Side-chain replacements in a minibinder against a Shinella orotidine 5'-phosphate decarboxylase

The target is an orotidine 5'-phosphate decarboxylase (HUMPS family protein) from Shinella.

Target sequence: MLLQVALDKPEHLAILPALTGLADIIEVGTPLLKRFGVAAITTVREICPDVPVLADTKTVDGGALEANMVFGAGASFMTVLSCASRATHETVGKCAVAFGASVIVDTITESGKPILLPQDFTLPEGFAYVAVHSPTDARLAGDNSTGHIDAVAAMHARGFRVSLAGGIGPATLDSVIAVKPEILVVGSAITESETPGKVASWIKERLPEQGLGWPWDKK

Starting minibinder sequence: MKYYEKLPEIYDKFRNGGDYTRDDVLAALLAVLTIVNKEMPDSPNFPEFFKLLKELFKFVEDNDDIKEVQEVFLAFLLKLFEDYREENQ

Predicted complex (target, then binder):
């Protein structure tokens, strides 16, 4: 099980040294990409050269242009919304293959609703994961829905590898580990901690051993 | 080229005036973050610099007074340069 640490605010970049040897993936969150563009990707790459970077673009259209920007800057992953067209998915996947990178399908939707992934959906070439998560704004508004946790089993039953995000921290860790996502995404529980390295280390030590080798080992 | 050789250039750019935005200061802070990480990892002040950088990023985001933002940023650059010089004497 891999630990992905999500950075959303400029000040979160200052925690990068504390994540050395702990984060398996560093995410440049959508707000951080909007603030700095691809400079956020290159900054993480310069500080943590041995850690794959995920660009959380939430791409819905213009896939070739966005993929060339973020993969060209050295991202190993980007996200594409499940609601994007099949043509967008296939275009981003072809770009990912060309760069030796990969794509995650982001199934973000209204909290408490079923994820929108058609029953006949198949991963295009260059895609590796389906992401399920609890939306940030819904959680901040007091929505404690756990339907995204149950969705992990449903995505596994369809043959997908799963990235799980939303409200993950020390208090919820045991329940999210129990559903065995391939990637566990942690944001504010680490990035807003007074001791982010200590929290990251505590979580990492409790994750099940990583499976067979990743295609990113070669970077 | 050493990253620390960029500190005087960054300082001179902001000190010599012009209409700098919050985004210009934030972009310069990305460069400083990289410099501190690459050139000063063994400094006894390394944990303090990252704590100050975290606070400075927040201050720049939250402060509407761009003149004060620039003054605080320049003061931080001077401190960082002086501490780097003392550690390498």
């Amino acid at each position: 099980m891999l630990l992905q640490v999500a950075l959303d605010k400029p000040e979160h970049l200052a925690i990068l040294p504390a994540l050395t040897g702990l984060a398996d993936i560093i995410e440049v969150g959508t707000p951080l990409l909007k603030r700095f563009g691809v400079a956020a990707i290159t900054t993480v790459r310069e500080i943590c050269p041995d850690v794959p970077v995920l660009a959380d673009t939430k791409t819905v259209d213009g896939g070739a242009l966005e993929a060339n920007m973020v993969f060209g800057a050295g991202a190993s992953f980007m996200t594409v919304l499940s609601c994007a067209s099949r043509a967008t998915h296939e275009t981003v996947g072809k770009c990912a293959v060309a760069f030796g990178a990969s794509v995650i399908v982001d199934t973000i939707t209204e909290s408490g609703k079923p994820i929108l992934l058609p029953q006949d959906f198949t991963l295009p070439e260059g895609f590796a994961y389906v992401a399920v998560h609890s939306p940030t704004d819904a959680r901040l508004a007091g929505d404690n829905s756990t339907g995204h946790i149950d969705a992990v089993a449903a995505m596994h039953a369809r043959g997908f590898r799963v990235s799980l995000a939303g409200g993950i921290g020390p208090a919820t860790l045991d329940s999210v580990i129990a559903v065995k996502p391939e990637i566990l995404v942690v944001g504010s529980a680490i990035t807003e901690s007074e001791t982010p390295g200590k929290v990251a280390s505590w979580i990492k030590e409790r994750l099940p051993e990583q499976g067979l080798g990743w295609p990113w080992d070669k970077k | 080229m050493k990253y620390y050789e960029k500190l005087p250039e960054i300082y001179d750019k902001f000190r010599n005036g012009g209409d700098y935005t919050r985004d210009d200061v934030l972009a310069a802070l990305l460069a400083v973050l990289t410099i501190v990480n690459k050139e000063m990892p063994d400094s006894p002040n390394f944990p303090e610099f990252f704590k100050l950088l975290k606070e400075l990023f927040k201050f720049v985001e939250d402060n509407d007074d761009i003149k004060e933002v620039q003054e605080v940023f320049l003061a931080f650059l001077l401190k960082l340069f002086e501490d780097y010089r003392e550690e390498n004497q």

All structures and outcomes described here are computed predictions, and none rests on an experimental measurement.

In round 1, the replacement set D23S+L33R+F57L is predicted to underperform the starting design by a wide margin. Beforehand, Asp23 on binder helix 2 forms a salt bridge with target Arg35, and Leu33 on the same helix rests against target Leu13 and Ile47. Phe57, on binder helix 3, covers target Pro10 and Glu11. The variant cannot be placed reliably on the target. A charged arginine between hydrophobic side chains is a plausible cause, although the three effects cannot be separated.

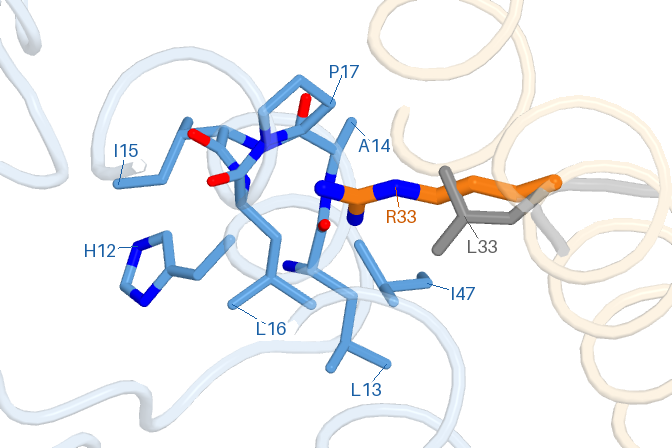
L33R is overlaid on the starting pose near target Leu13, Ala14 and Ile47, with the old side chain gray, the new one orange and target residues blue. In every panel, a dashed line is a polar contact in that particular model; only those that persist from model to model count as bonds in the text.

For round 2, think of K54Q+F57S+E61L as a large downgrade to predicted binding. These positions lie along binder helix 3, where Lys54 meets target Ala14, Phe57 meets target Pro10 and Glu11, and Glu61 pairs with target Arg35. No dependable binding mode emerges, perhaps because an aromatic surface and a charge pair disappear together. The starting design remains the current lead.

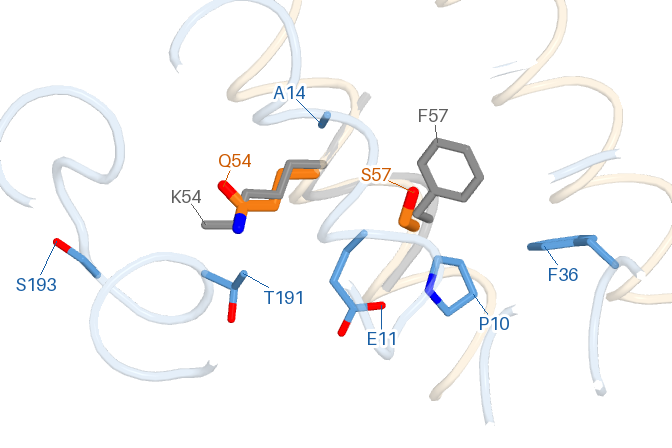
K54Q and F57S are shown with target Pro10, Glu11, Ala14 and Thr191.

In round 3, the L53W variant is modelled as a far weaker binder than the current lead. Leu53 on binder helix 3 only grazes target Ala14, and with tryptophan there the placement of the binder becomes uncertain. The position probably lacks room for an indole ring, so light contact need not signal a cavity to fill.

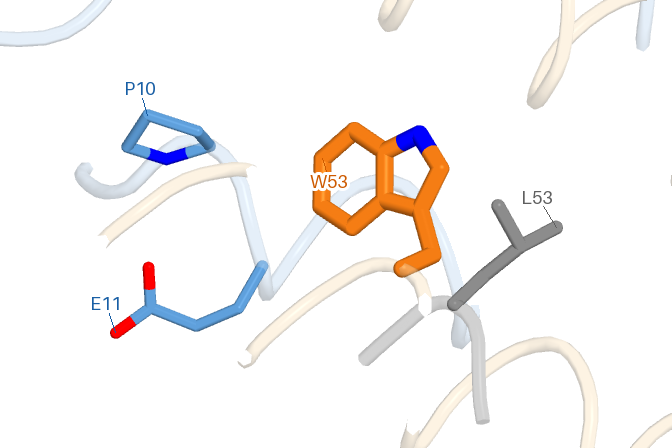
L53W is shown with target Pro10 and Glu11.

Round 4 compares L30M with the current lead, and the computed outcome is positive for binding. Leu30 on binder helix 2 touches target Phe36, whereas methionine reaches both Phe36 and Leu13 of the target. Its longer, flexible chain appears better suited to spanning this hydrophobic patch. Elsewhere, binder Leu33 gains target Ala14, and binder Lys54 gains a hydrogen bond to the backbone of target Thr191. Binder Leu26 and Asn37 lose their packing against target Arg35 and Ile47, respectively. L30M is carried forward.

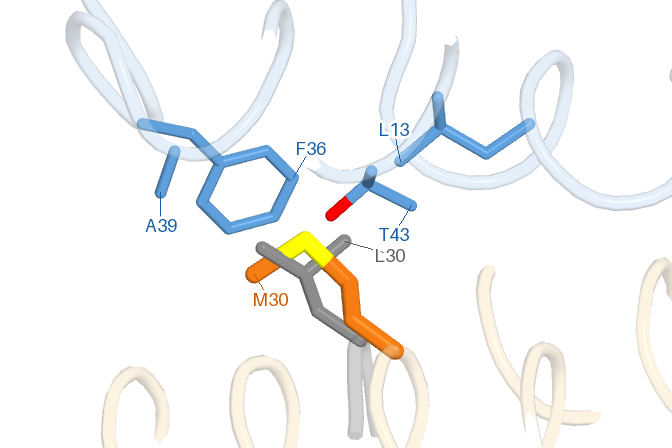
L30M is shown with target Leu13, Phe36, Ala39 and Thr43.

In round 5, K54M is predicted to fall far short of the current lead. Binder Lys54 lies along target Glu11, Ala14 and Ile15 and hydrogen bonds to the target backbone at Thr191. The methionine variant yields no trustworthy complex. Methionine offers a similarly long chain without the charged amino group, which suggests that the polar tip of lysine matters here.

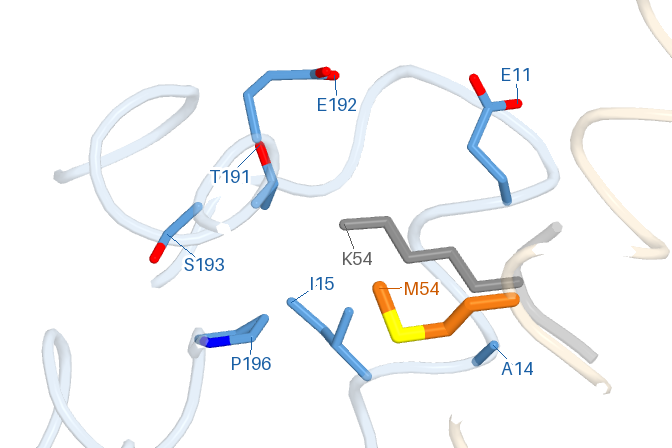
K54M is shown with target Glu11, Ala14, Ile15 and Thr191.

In round 6, D24E+L33I+L53A can be regarded as an upgrade to predicted binding. Position 24 on binder helix 2 makes no persistent target contact with either side chain. Binder Ile33 keeps target Leu13 and Ile47 but gives up Ala14, while binder Ala53 skims target Ala14 as leucine did. Binder Asn37 gains a hydrogen bond to the backbone of target Ile47, and binder Phe57 now reaches target Ala14. A smaller residue at 53 may let the helices settle against the target, consistent with the tryptophan result, but no replacement is tested alone. All three enter the current lead.

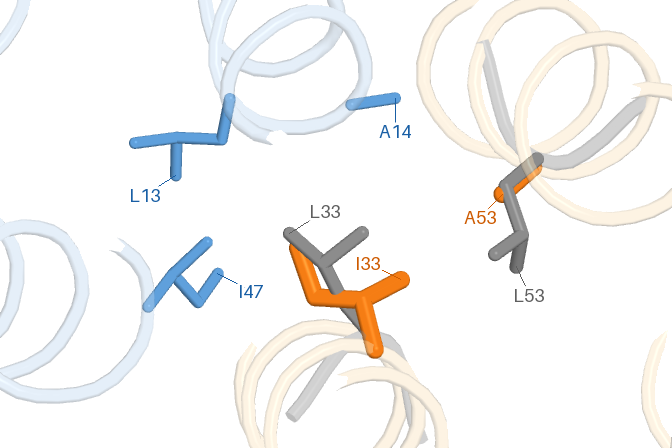
L33I and L53A are shown with target Leu13, Ala14 and Ile47.

The N37H variant of round 7 is expected to bind much more weakly than the current lead. At this position on binder helix 2, histidine both touches target Ile47 and hydrogen bonds to its backbone, just as asparagine does. The contacts therefore do not explain the loss.

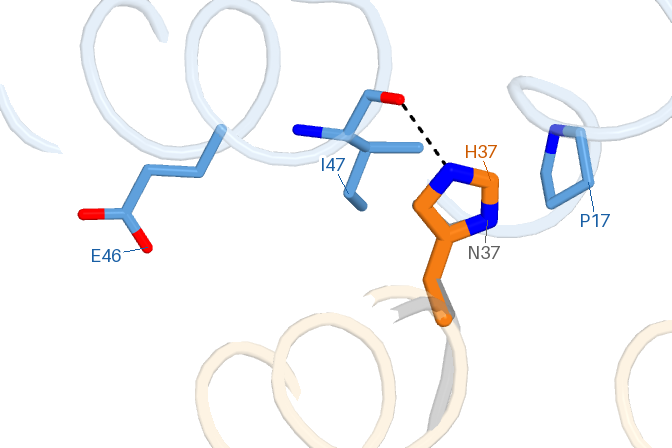
N37H is shown with target Pro17, Glu46 and Ile47.

Round 8 sets F57Y against the current lead, with a strongly negative computed outcome. Binder Phe57 lies over target Pro10, Glu11 and Ala14, and the tyrosine variant finds no well-defined position on the target. The only addition is a hydroxyl group, which may crowd a close fit or be buried without a partner.

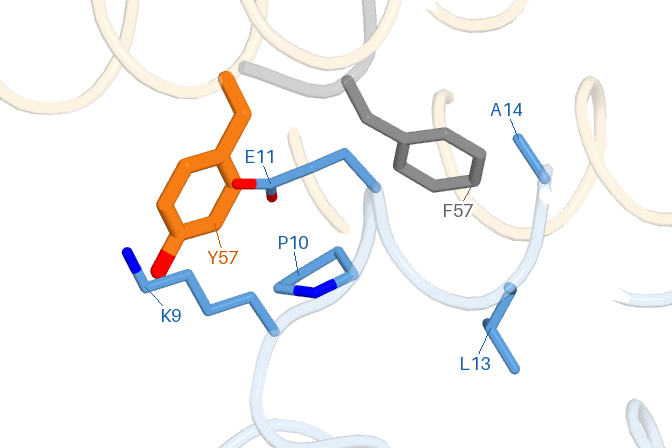
F57Y is shown with target Pro10, Glu11, Leu13 and Ala14.

In round 9, F50L is predicted to underperform the current lead severely. Phe50 on binder helix 3 spans target Ala14 and Pro17, but leucine retains only Pro17. Binder Ile33 trades target Leu13 for Ala14, binder Asn37 picks up target Pro17, and binder Lys38 and Lys54 lose packing against target Glu46 and Ala14, respectively. The broad ring may thus help to seat both helices.

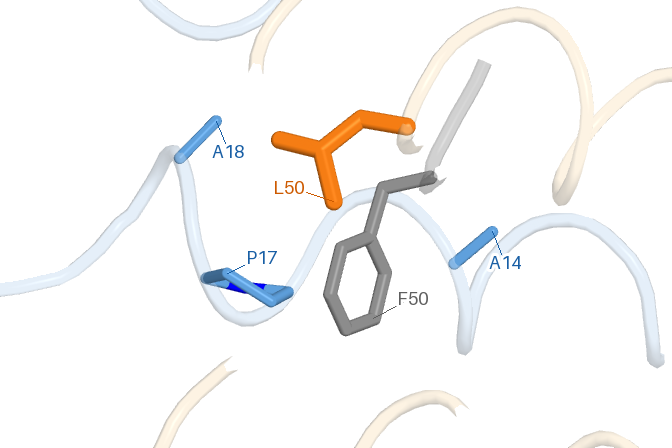
F50L is shown with target Ala14, Pro17 and Ala18.

For round 10, think of A27L+T34V+E61D as an upgrade to modelled binding. On binder helix 2, Ala27 has no lasting target contact, whereas leucine reaches target Phe36. Binder Thr34 touches target Glu46, and valine, similar in shape but nonpolar, adds target Thr43 and Ile47. Binder Asp61 preserves the contact with target Pro10 and the salt bridge to target Arg35, although it sits near the like charge of target Glu11. Binder Leu26 also gains target Pro10. Wider hydrophobic coverage plausibly outweighs any repulsion, but the individual contributions are unknown. The set is carried forward.

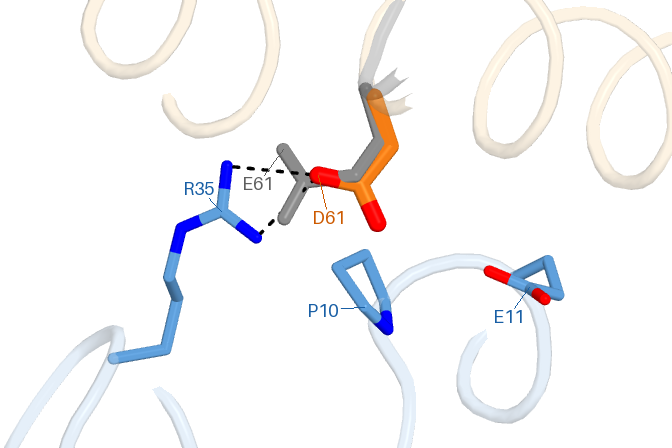
E61D is shown with target Pro10, Glu11 and Arg35.

In round 11, the F50Y variant is predicted to be a far weaker binder than the current lead. Like leucine at this position, tyrosine keeps target Pro17 and loses target Ala14. An aromatic ring alone seems insufficient, and the hydroxyl may keep it from lying across both residues.

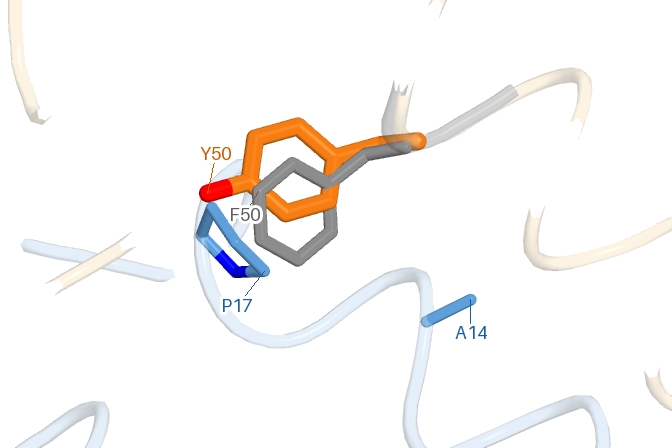
F50Y is shown with target Ala14 and Pro17.

Round 12 compares F46Y with the current lead, and the computed outcome is essentially flat. Either ring at this position on binder helix 3 rests on target Pro17, although the variant loses the hydrogen bond from binder Asn37 to target Ile47. Position 46 lies toward one end of the interface, where a hydroxyl could remain in solvent. The current lead keeps phenylalanine.

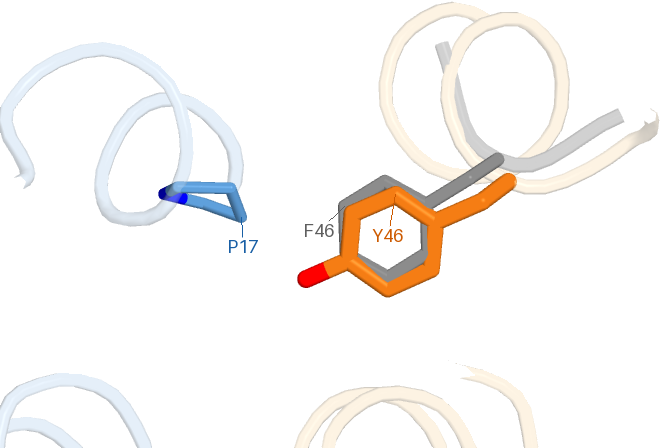
F46Y is shown with target Pro17.

In round 13, L26P is predicted to underperform the current lead. Binder Leu26 touches target Pro10 and Phe36, whereas proline holds only Phe36, and binder Phe57 also loses target Ala14. Proline has a shorter reach and lacks the backbone amide hydrogen used in helical bonding, so it may both reduce packing and distort binder helix 2.

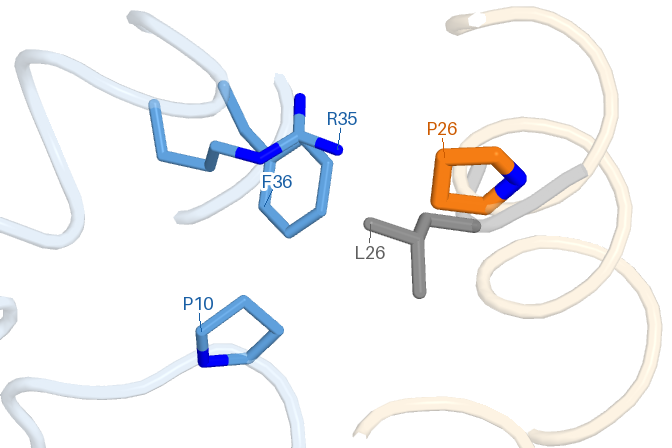
L26P is shown with target Pro10, Arg35 and Phe36.

In round 14, K2T+L7Q+K51D amounts to a downgrade in predicted binding. These binder positions lie in a loop, helix 1 and helix 3, respectively, and none engages the target consistently before or after replacement. The contacts offer no explanation, although an effect on the binder's fold or net charge is possible.

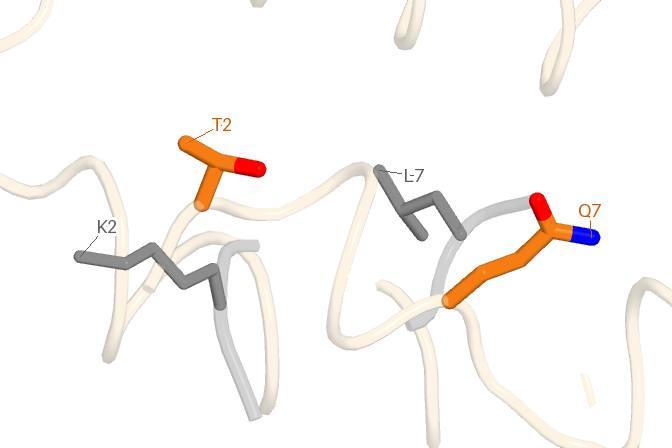
K2T and L7Q are shown, with no target residue near enough to be drawn.

The F46H+F50L+K54L variant of round 15 is modelled as a much weaker binder than the current lead. Binder His46 loses target Pro17, and binder Leu50 leaves target Ala14 and Pro17 to brush Ile47. In the current lead, binder Lys54 lies along target Glu11, Ala14 and Ile15, with its hydrogen bond now to the backbone of target Ser193. Leucine instead meets target Pro17 and Ile47. Binder Met30 and Ile33 both lose target Leu13, while binder Asn37 bonds to the backbone of target Glu46. Such widespread changes suggest that the whole binder shifts when these helix 3 side chains are replaced together.

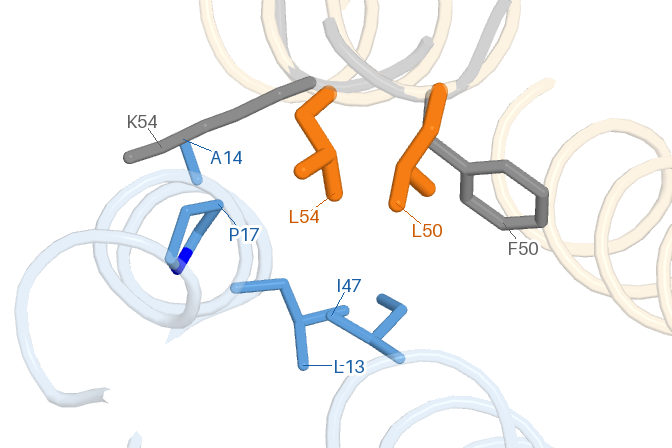
K54L and F50L are shown with target Leu13, Ala14, Pro17 and Ile47, with the earlier binder superimposed on the new pose.

Round 16 sets L27A+K54F+D61N against the current lead, and the computed outcome is negative for binding. Binder Ala27 no longer reaches target Phe36. Binder Phe54 retains target Glu11, Ala14 and Ile15 but lacks the hydrogen bond to target Ser193. Binder Asn61 avoids the like charge of target Glu11, but its salt bridge to target Arg35 becomes a hydrogen bond. Binder Leu26, Met30 and Val34 also lose target Pro10, Ala39 and Thr43, respectively. Reduced packing and weaker polar interactions may both contribute, and the set is not retained.

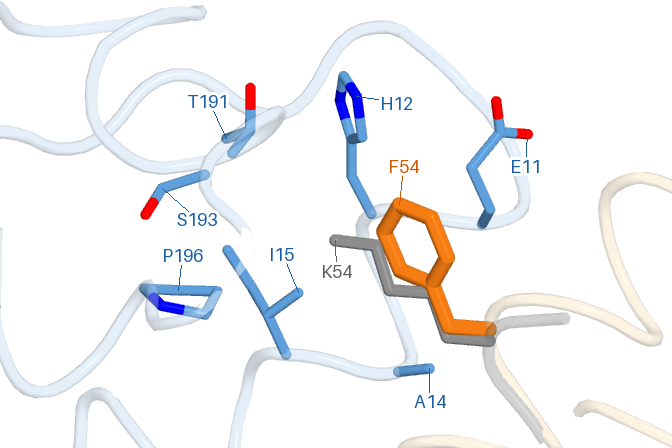
K54F is shown with target Glu11, Ala14, Ile15 and Ser193.

The best design overall is that of round 10. It carries D24E+A27L+L30M+L33I+T34V+L53A+E61D and is predicted to bind far better than the starting design.

Final minibinder sequence: MKYYEKLPEIYDKFRNGGDYTRDEVLLALMAVIVIVNKEMPDSPNFPEFFKLAKELFKFVDDNDDIKEVQEVFLAFLLKLFEDYREENQ

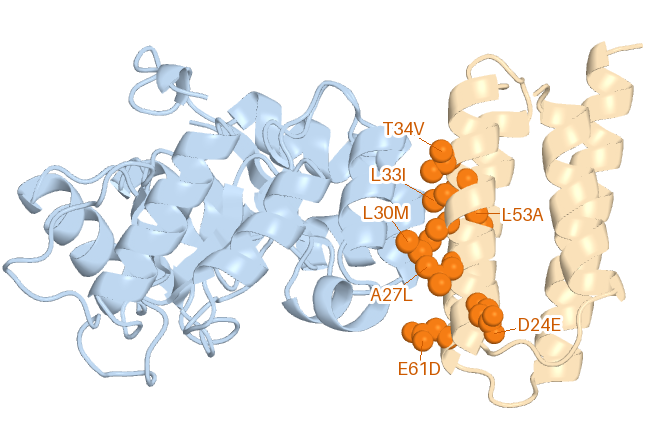
The final complex is shown with the target in pale blue, the binder in pale orange and side chains that differ from the start as orange spheres.

Against this target, the predictions favor a nonpolar face on binder helix 2, where Leu26, Leu27, Met30, Ile33 and Val34 cover target Pro10, Leu13, Phe36, Ala39, Thr43 and Ile47. Only the benefit of Met30 is established by a single replacement. On binder helix 3, they favor phenylalanine at 50 and 57, over target Pro10, Glu11, Ala14 and Pro17, with either phenylalanine or tyrosine at 46 and probably a small residue at 53. Polar contacts frame this surface: binder Asn37 and Lys54 hydrogen bond to the target backbone, acidic binder residues at 23 and 61 pair with target Arg35, and binder Lys38 pairs with target Glu46. In the binder, the predictions disfavor proline at 26, histidine at 37, leucine or tyrosine at 50, tryptophan at 53, methionine at 54 and tyrosine at 57. Arginine at 33 and loss of the acidic partners of target Arg35 also appear unfavorable, although that evidence comes only from combined replacements.